Antibody side chains at a strand, helix and loop of ribosomal protein uS11

The binder covers a surface of small ribosomal subunit protein uS11 from Korarchaeum cryptofilum where a strand leads into a short, hydrophobic helix and then an acidic loop. It is an antibody Fv, made of a heavy and a light variable domain.

Target sequence: MSTERKGKIGVAHIYSSFNDTIVHITDITGAETLARYSGGMFVDADRLEGSPYAALKAAMAAAKEAQRKGITHLIVKVRAPGGIKSRIPGPGATAAIRGLSRSQLTLIRVEDVTPIPHDGCRRPHGRRGRRV

Starting design: VH: EVQLVQSGAEVKKPGESLKISCKGSGYTFTKYFIGWVRQMPGKGLEWMGIIDPKGGSTRYSPSFQGQVTISADKSISTAYLQWSSLKASDTAMYYCARGLYPTKSGNALAYWGQGTLVTVSS VL: QSVLTQPPSVSGAPGQRVTISCTGSSSNIGAGQNVHWYQQLPGTAPKLLIYGNNKRPSGVPDRFSGSKSGTSASLAITGLQSEDEADYYCQSYDLSLEAGVFGGGTKLTVL

Co-folded model of the target and the binder:
Amino acid sequence: MSTERKGKIGVAHIYSSFNDTIVHITDITGAETLARYSGGMFVDADRLEGSPYAALKAAMAAAKEAQRKGITHLIVKVRAPGGIKSRIPGPGATAAIRGLSRSQLTLIRVEDVTPIPHDGCRRPHGRRGRRV
Amino acid sequence: EVQLVQSGAEVKKPGESLKISCKGSGYTFTKYFIGWVRQMPGKGLEWMGIIDPKGGSTRYSPSFQGQVTISADKSISTAYLQWSSLKASDTAMYYCARGLYPTKSGNALAYWGQGTLVTVSS
Amino acid sequence: QSVLTQPPSVSGAPGQRVTISCTGSSSNIGAGQNVHWYQQLPGTAPKLLIYGNNKRPSGVPDRFSGSKSGTSASLAITGLQSEDEADYYCQSYDLSLEAGVFGGGTKLTVL
């Protein structure tokens, strides 16, 4: 009998904005929610909901709940709000990843999945999009 | 209009289980936190805990952790407060209340149920 | 045990101004956590009176106001009226307890 167990892989979806951080852990397919915590559950202040502190707490709570449900490994997907104006994750993204790594869960990889416009969908700066 | 309607008054004996309900209407139930507040006879308000009905995540005051269970059934827009074994000291008025803003922390409790009186005596 | 300290009672005559204090600590109000205030008329559920330290919900008269400084908050009621006779509670969030917290309540008597 092996002394190591085969792990179950979950996906941690981190949505991070200036106003909040959400840590949502699902099964590998994304269909079943295993844990979902927001920074707002851990602070009550207009400018602290997206803070690194709130994000760390949300991530630790989500990881603990996922671990109780049998998850041992996580693929982490970090998403900022997206769009041309905001492709930078909020201040909570790094803290949330750190909170997940403080758990007993093994982080397989961290991916930036922020929506980025295709080249053909970028704001034109050439002939077609310019005023003459 | 936003309404929270709680289940009726309960008279129980020590050791019995109890589950009281809070049904929300007039809004999208899964968008707002629901909190539970205890008020013992002649006493002030006590923050018990909150639930995010979308994912079922909860936070409890340390005084209530392990003493009660907060849950929700989003298919019928209802939150619950449950005891597995009541004590005489659980005699109180219990309120549910909805947070002011969707998906934000800072849960000022903007809308309140009418309260459920729970009496536990032998 | 209330984490936030309020005076047990305050009183004032009609037309006067009264204030109700709410004293917290460095783990709640002093950590920048918001303060909310509730009015509870006898025999009724509490009603949100002030949120986010100093904001009034729709329908709350402007004679009710809130403020926050340091580790404390204050509810002020001007133009006191007989219908203001009620219990008043402050609420904040405590980072050490990781929970919401209420003050012990203040009974306002209109003389």

Binder residues carry the prefix H: or L: for the heavy or light chain, target residues have no prefix, and numbering is sequential along each chain. Every structure and every effect on binding reported here comes from computation, not experiment.

In the starting design, CDR-H2 lies against the strand at R36 and Y37, while H:F33, H:I50 and H:R59 gather around M41 in the helix. The light chain meets the loop, where L:Q33, L:N34 and L:H36 hydrogen-bond to D44.

Candidate 1 combines H:S105M and L:Y93A. The serine, in CDR-H3, hydrogen-bonds to E49, and the tyrosine, in CDR-L3, bonds to the M41 backbone and rests against F42, V43 and D44. With both edits in place, the binder appears in the prediction to fall far below the starting design. No reliable pose emerges. Losing either residue's contacts could be responsible, and the effects cannot be separated.

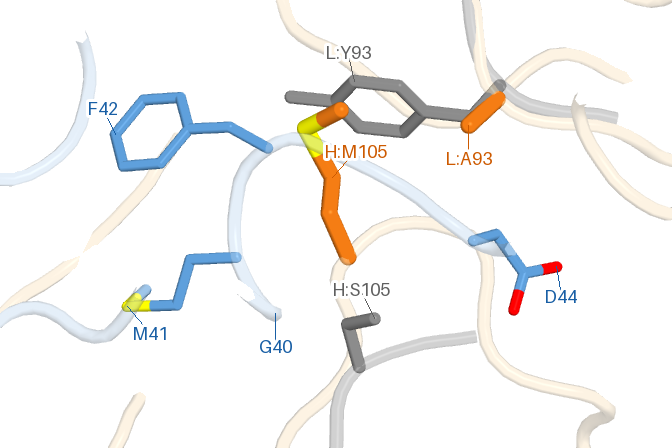
H:S105M and L:Y93A near G40, M41, F42 and D44, with the old binder laid onto the new pose; old side chains are gray, new ones orange and target residues blue. In every panel, a dashed line is a polar contact in that particular model; the text goes by what most predictions agree on, which may be fewer bonds.

Candidate 2 pairs H:Y101L with L:Q33N. The tyrosine has no lasting contact with the target, whereas the glutamine, in CDR-L1, bonds to the D44 backbone. Where these edits are made, predicted affinity drops steeply. The binder cannot be placed with confidence, and suspicion falls on the glutamine because it had a bond to lose.

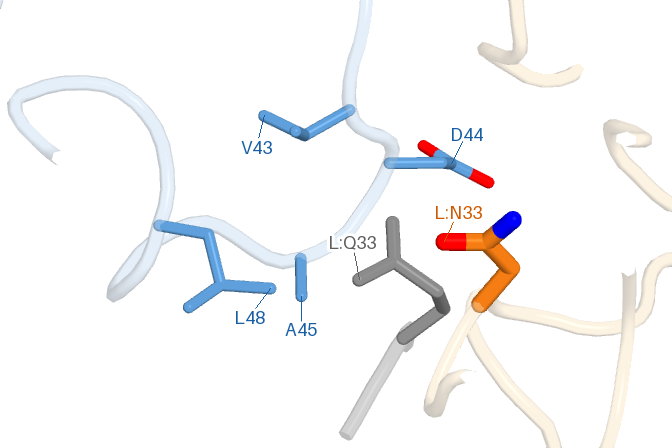
L:Q33N beside V43, D44, A45 and L48.

Candidate 3 makes L:Q33N alone, shortening the side chain that reaches the D44 backbone. The computed verdict is that this is probably a far worse binder. Its pose is again uncertain, so this edit does the damage without help from H:Y101L. Asparagine keeps the amide but is one methylene shorter, which suggests that reach matters here.

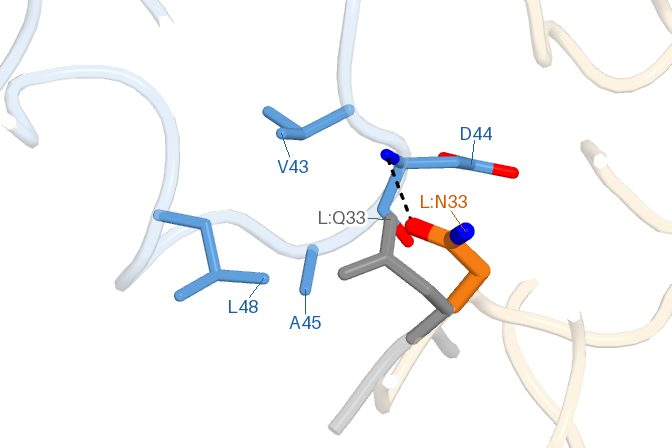
L:Q33N as a single edit, with V43, D44, A45 and L48.

Candidate 4 carries H:G106D and L:Y93F. The glycine only grazes G40, V43 and D44, and the tyrosine bonds to the M41 backbone. Probably, the pair leaves the modelled binder holding the target about as tightly as the starting design. L:F93 keeps the packing on F42, V43 and D44 but loses the hydrogen bond. H:D106 bonds to D44 through its backbone while bringing negative charge close to D44 and D46, and H:K104 gains a salt bridge to E49. Gains and losses may cancel, and neither edit is kept.

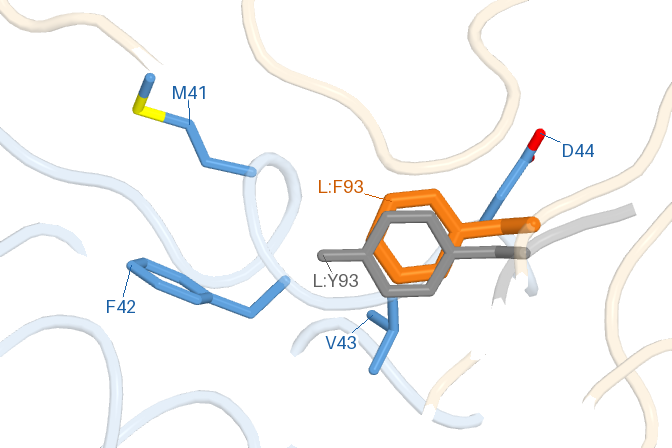
L:Y93F beside M41, F42, V43 and D44.

Candidate 5 introduces H:S57W and L:K55H. The serine, in CDR-H2, bonds to the R36 backbone and touches Y37 and M41; the lysine, in CDR-L2, has no steady partner. On assessment, the binder is predicted to underperform the starting design. The tryptophan bonds to Y37 and covers Y37, M41 and F42, but the bond to the R36 backbone disappears, as does the salt bridge from H:D52 to R36. Its bulk may displace CDR-H2 from the strand.

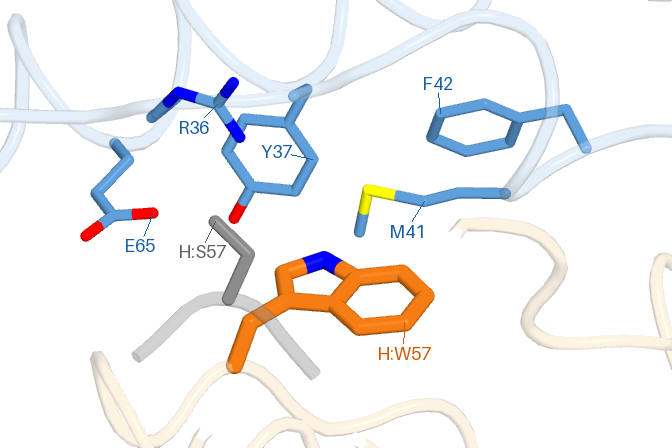
H:S57W among R36, Y37, M41, F42 and E65.

Candidate 6 changes neighbours in CDR-L1 with L:G32Y and L:Q33K. The glycine brushes D44 and A45, and the glutamine holds the D44 backbone. With these edits in place, the binder is expected to bind far more weakly than the starting design. There is no trustworthy pose to inspect. The result fits a need for glutamine, although crowding by the new tyrosine could also contribute.

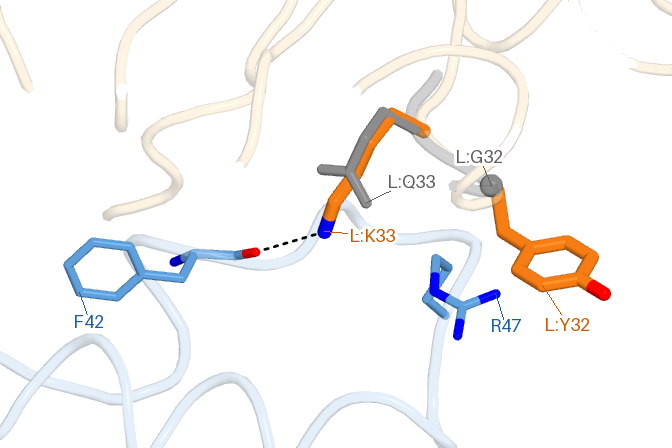
L:G32Y and L:Q33K with F42 and R47, the old binder laid onto the new pose.

Candidate 7 makes H:G106H, adding a ring where glycine skims G40, V43 and D44. Where this edit is made, computed affinity is roughly preserved. The histidine lies against G40 and M41 and bonds to their backbones, but H:S57, H:R59 and L:Y93 lose contacts with M41. It seems to trade one set of contacts for another, and the starting design remains the best design so far.

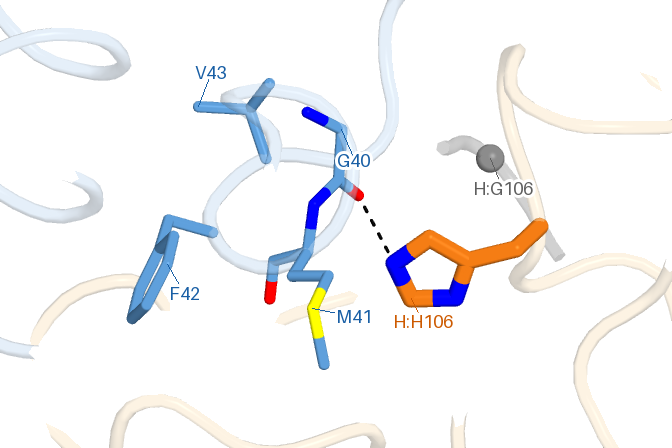
H:G106H with G40, M41, F42 and V43, the old binder laid onto the new pose.

Candidate 8 joins H:K54F to L:Y93L. The lysine, in CDR-H2, sits near the similarly charged R36, and the tyrosine spans M41 to D44. The prediction marks this as probably a better binder. H:F54 packs against T33 and R36, L:L93 retains the packing on F42, V43 and D44, and new bonds link H:S57 to E65 and the H:T103 backbone to S38. Replacing charge repulsion with a ring against arginine plausibly helps, though neither edit is tested alone. Both are carried forward.

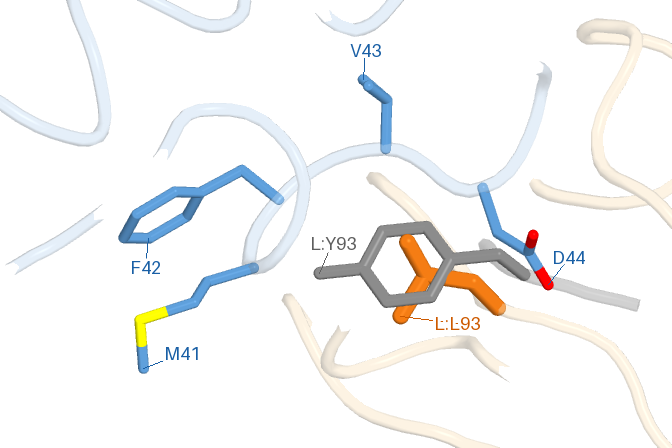
L:Y93L beside M41, F42, V43 and D44.

Candidate 9 adds H:S57K and L:L95W. The serine now bonds to E65 and the R36 backbone and touches Y37, while the leucine rests on V43. Probably, these edits leave the modelled binder holding the target far less tightly than the best design so far. No dependable pose is found. Both side chains grow, so crowding is possible, but no contacts are available to confirm it.

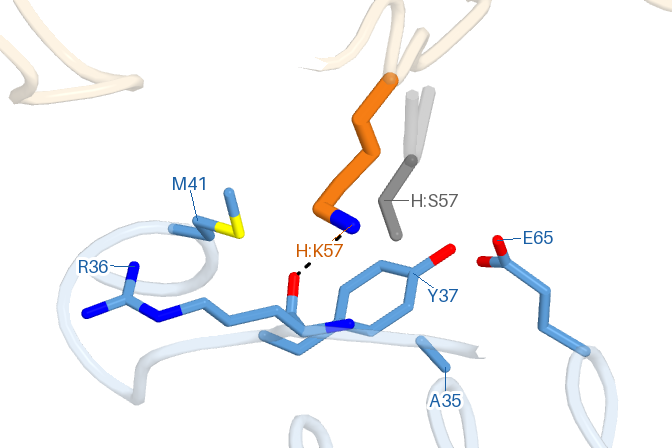
H:S57K among A35, R36, Y37, M41 and E65.

Candidate 10 makes H:F54T, removing the ring that lies on T33 and R36. Assessed computationally, the binder underperforms the best design so far. Threonine touches R36 and hydrogen-bonds to it but no longer reaches T33. A small polar group appears to be a poor exchange for the broad face of phenylalanine.

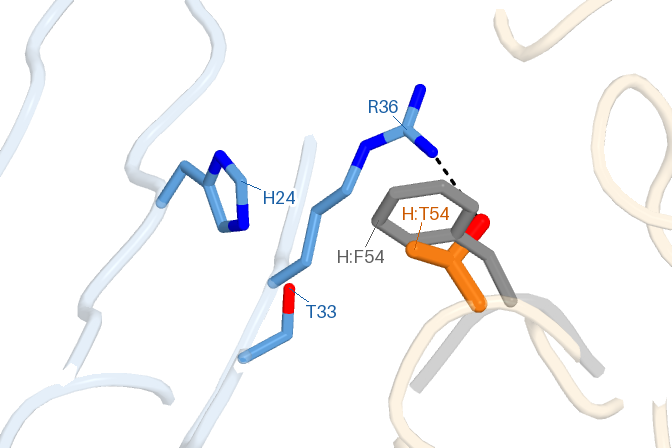
H:F54T beside H24, T33 and R36.

Candidate 11 tries H:F54L at the same contact with T33 and R36. With leucine in place, the binder appears in the model to trail the best design so far. Leucine touches both residues, yet H:S57 loses its bond to the R36 backbone and H:R59 leaves M41. Hydrophobicity alone seems insufficient, perhaps because a flat aromatic ring suits the guanidinium group of arginine better. H:F54 stays.

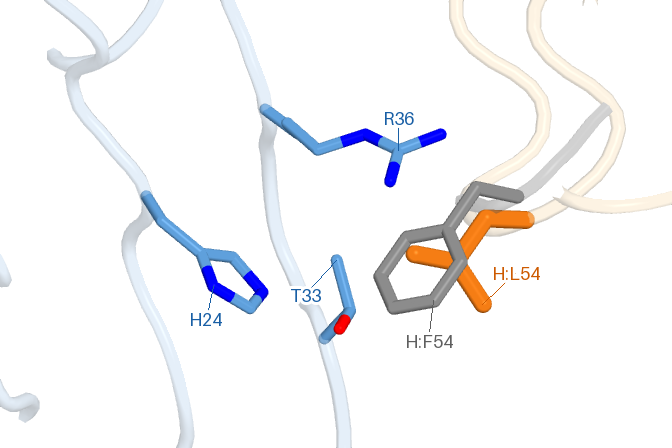
H:F54L beside H24, T33 and R36.

Candidate 12 combines L:L93A and L:G100R in CDR-L3. The leucine lies against F42, V43 and D44, and the glycine makes no regular contact. Where both edits are made, predicted affinity climbs. L:A93 scarcely reaches D44, but L:R100 bonds to the G40 backbone and H:I50 packs against M41. The smaller residue may make room for the arginine, which could explain why alanine is tolerated here after accompanying a large loss in candidate 1. Credit cannot be divided, and both edits enter the best design so far.

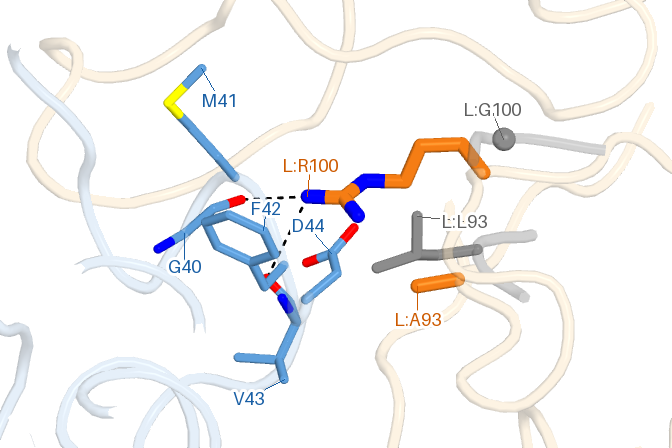
L:L93A and L:G100R along G40, M41, F42, V43 and D44.

Candidate 13 brings H:T103E and L:R100K. The threonine's backbone bonds to S38, and the arginine bonds to the G40 backbone. By computation, this is probably a worse binder. Lysine preserves the G40 bond, whereas H:E103 touches I22 in place of bonding to S38, and H:S57 loses E65. Either those lost bonds or the loss of arginine's broader head group could account for the decline.

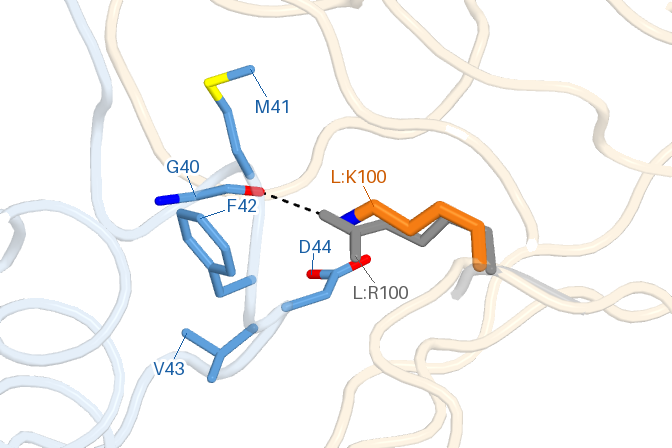
L:R100K along G40, M41, F42, V43 and D44.

Candidate 14 makes L:K55R at a position with no persistent target contact. Probably, the edit leaves predicted binding about as tight as before. The arginine only just reaches D46 and forms no salt bridge, as might be expected at the rim of an interface. It is not retained.

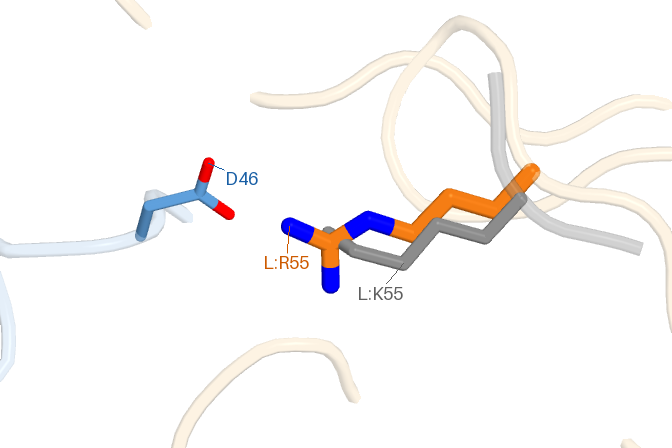
L:K55R near D46.

Candidate 15 makes H:D52Q, replacing the CDR-H2 aspartate that forms a salt bridge with R36. On assessment, the binder is predicted to fall far short of the best design so far. The neutral, longer glutamine hardly meets R36, and the contacts of H:I50 with M41 and H:T103 with S38 vanish. A new salt bridge from H:K104 to E49 does not compensate, suggesting that the charge pair at R36 helps position the heavy chain.

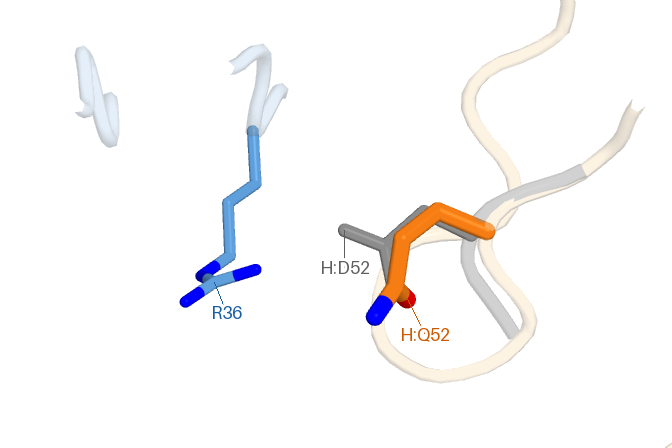
H:D52Q beside R36.

Candidate 16 pairs H:G106K with L:R100D. The glycine has no steady contact in this design, and the arginine holds the G40 backbone. With the pair in place, the modelled binder appears to underperform the best design so far. H:K106 packs against G40 and M41 and bonds to their backbones, while L:D100 gives up the G40 bond and sits near D44. Repulsion between the two aspartates is a likely contributor.

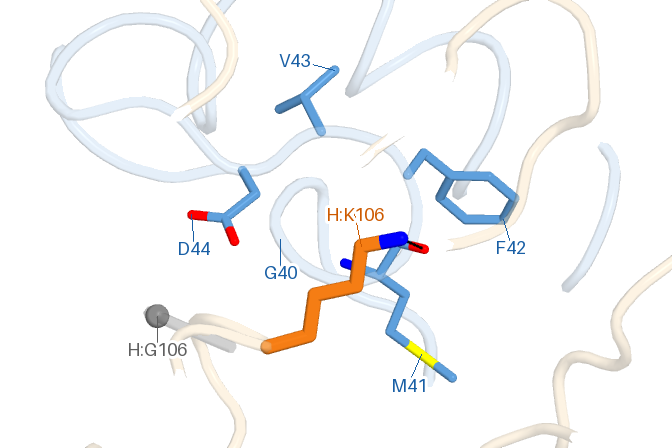
H:G106K with G40 through D44, the old binder laid onto the new pose.

Candidate 17 carries H:F33M and L:K55H. The phenylalanine, in CDR-H1, rests on M41, and the lysine has no stable partner. Where these edits are made, predicted affinity is essentially unchanged. Methionine maintains the M41 contact, so another hydrophobic side chain may serve here, and the histidine merely grazes R130. CDR-H3 gains contacts with G129 and V132, while others at S38, M41 and D44 are lost. Neither edit is kept.

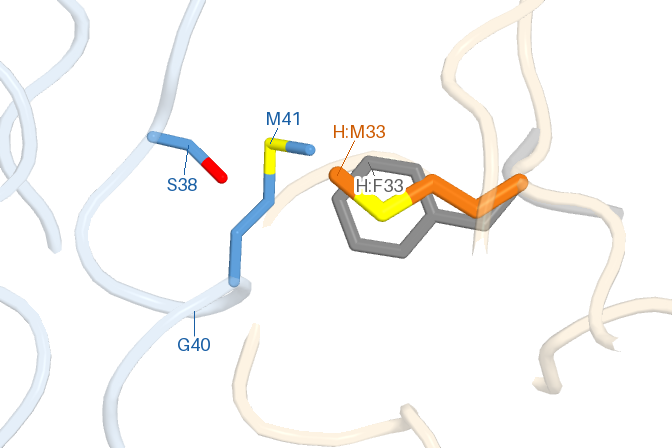
H:F33M beside S38, G40 and M41.

Candidate 18 makes L:A93N, where alanine has only a glancing contact with D44. The computed verdict is that this is probably a better binder than the best design so far. Asparagine hydrogen-bonds to the F42 backbone at the end of the short helix. A compact amide seems able to satisfy the exposed main chain while leaving room for L:R100, and the edit is kept.

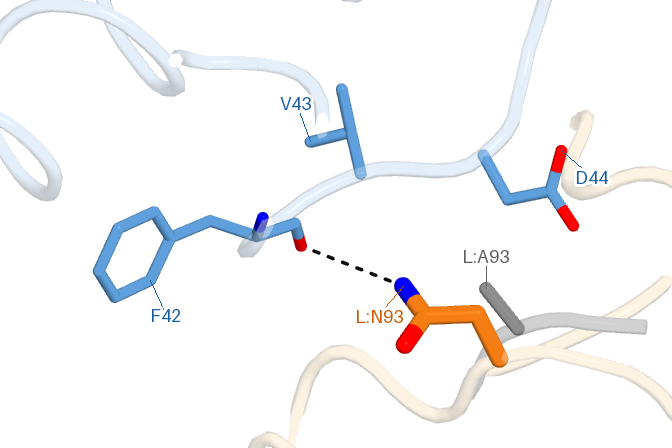
L:A93N beside F42, V43 and D44.

Candidate 18 is the best design overall, differing from the start by H:K54F, L:Y93N and L:G100R. It is predicted to bind far better than the starting design, although confidence in its modelled interface is only moderate.

Final design: VH: EVQLVQSGAEVKKPGESLKISCKGSGYTFTKYFIGWVRQMPGKGLEWMGIIDPFGGSTRYSPSFQGQVTISADKSISTAYLQWSSLKASDTAMYYCARGLYPTKSGNALAYWGQGTLVTVSS VL: QSVLTQPPSVSGAPGQRVTISCTGSSSNIGAGQNVHWYQQLPGTAPKLLIYGNNKRPSGVPDRFSGSKSGTSASLAITGLQSEDEADYYCQSNDLSLEARVFGGGTKLTVL

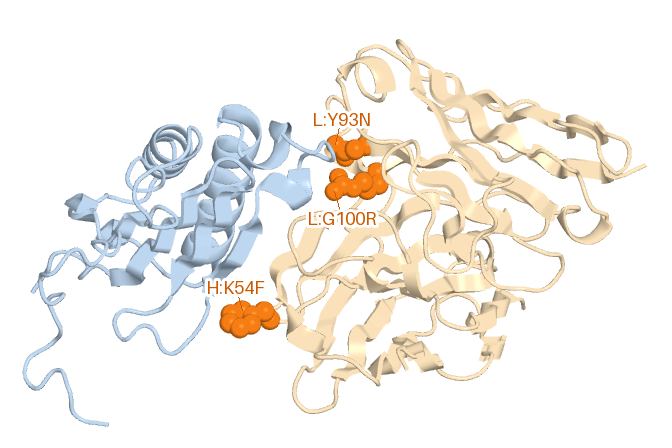
The whole final complex, with the target pale blue, the binder pale orange and the side chains that differ from the start as orange spheres.

Along the target's strand, the predictions favor meeting R36 with an acid, H:D52, and an aromatic ring, H:F54, each supported by single edits. They also appear to favor a small polar residue at H:S57, although larger ones were tried only in pairs. At the helix, M41 takes nonpolar packing from H:F33 and H:I50, with H:R59 alongside, and the backbone at G40 and F42 is best served by the long L:R100 and the compact L:N93, both hydrogen-bond donors. In the loop, D44 takes neutral polar partners: L:Q33 at its full length, L:N34, L:H36 and H:N107. L:E98 adds a salt bridge to K57 whose contribution is untested.

The predictions disfavor shortening L:Q33, exchanging H:D52 for a neutral amide and removing the ring of H:F54. Less certainly, they disfavor bulk at H:S57 and an acid in place of L:R100 near D44. Extra contacts, such as those made by larger residues at H:G106, bring no predicted benefit when existing ones are given up in exchange.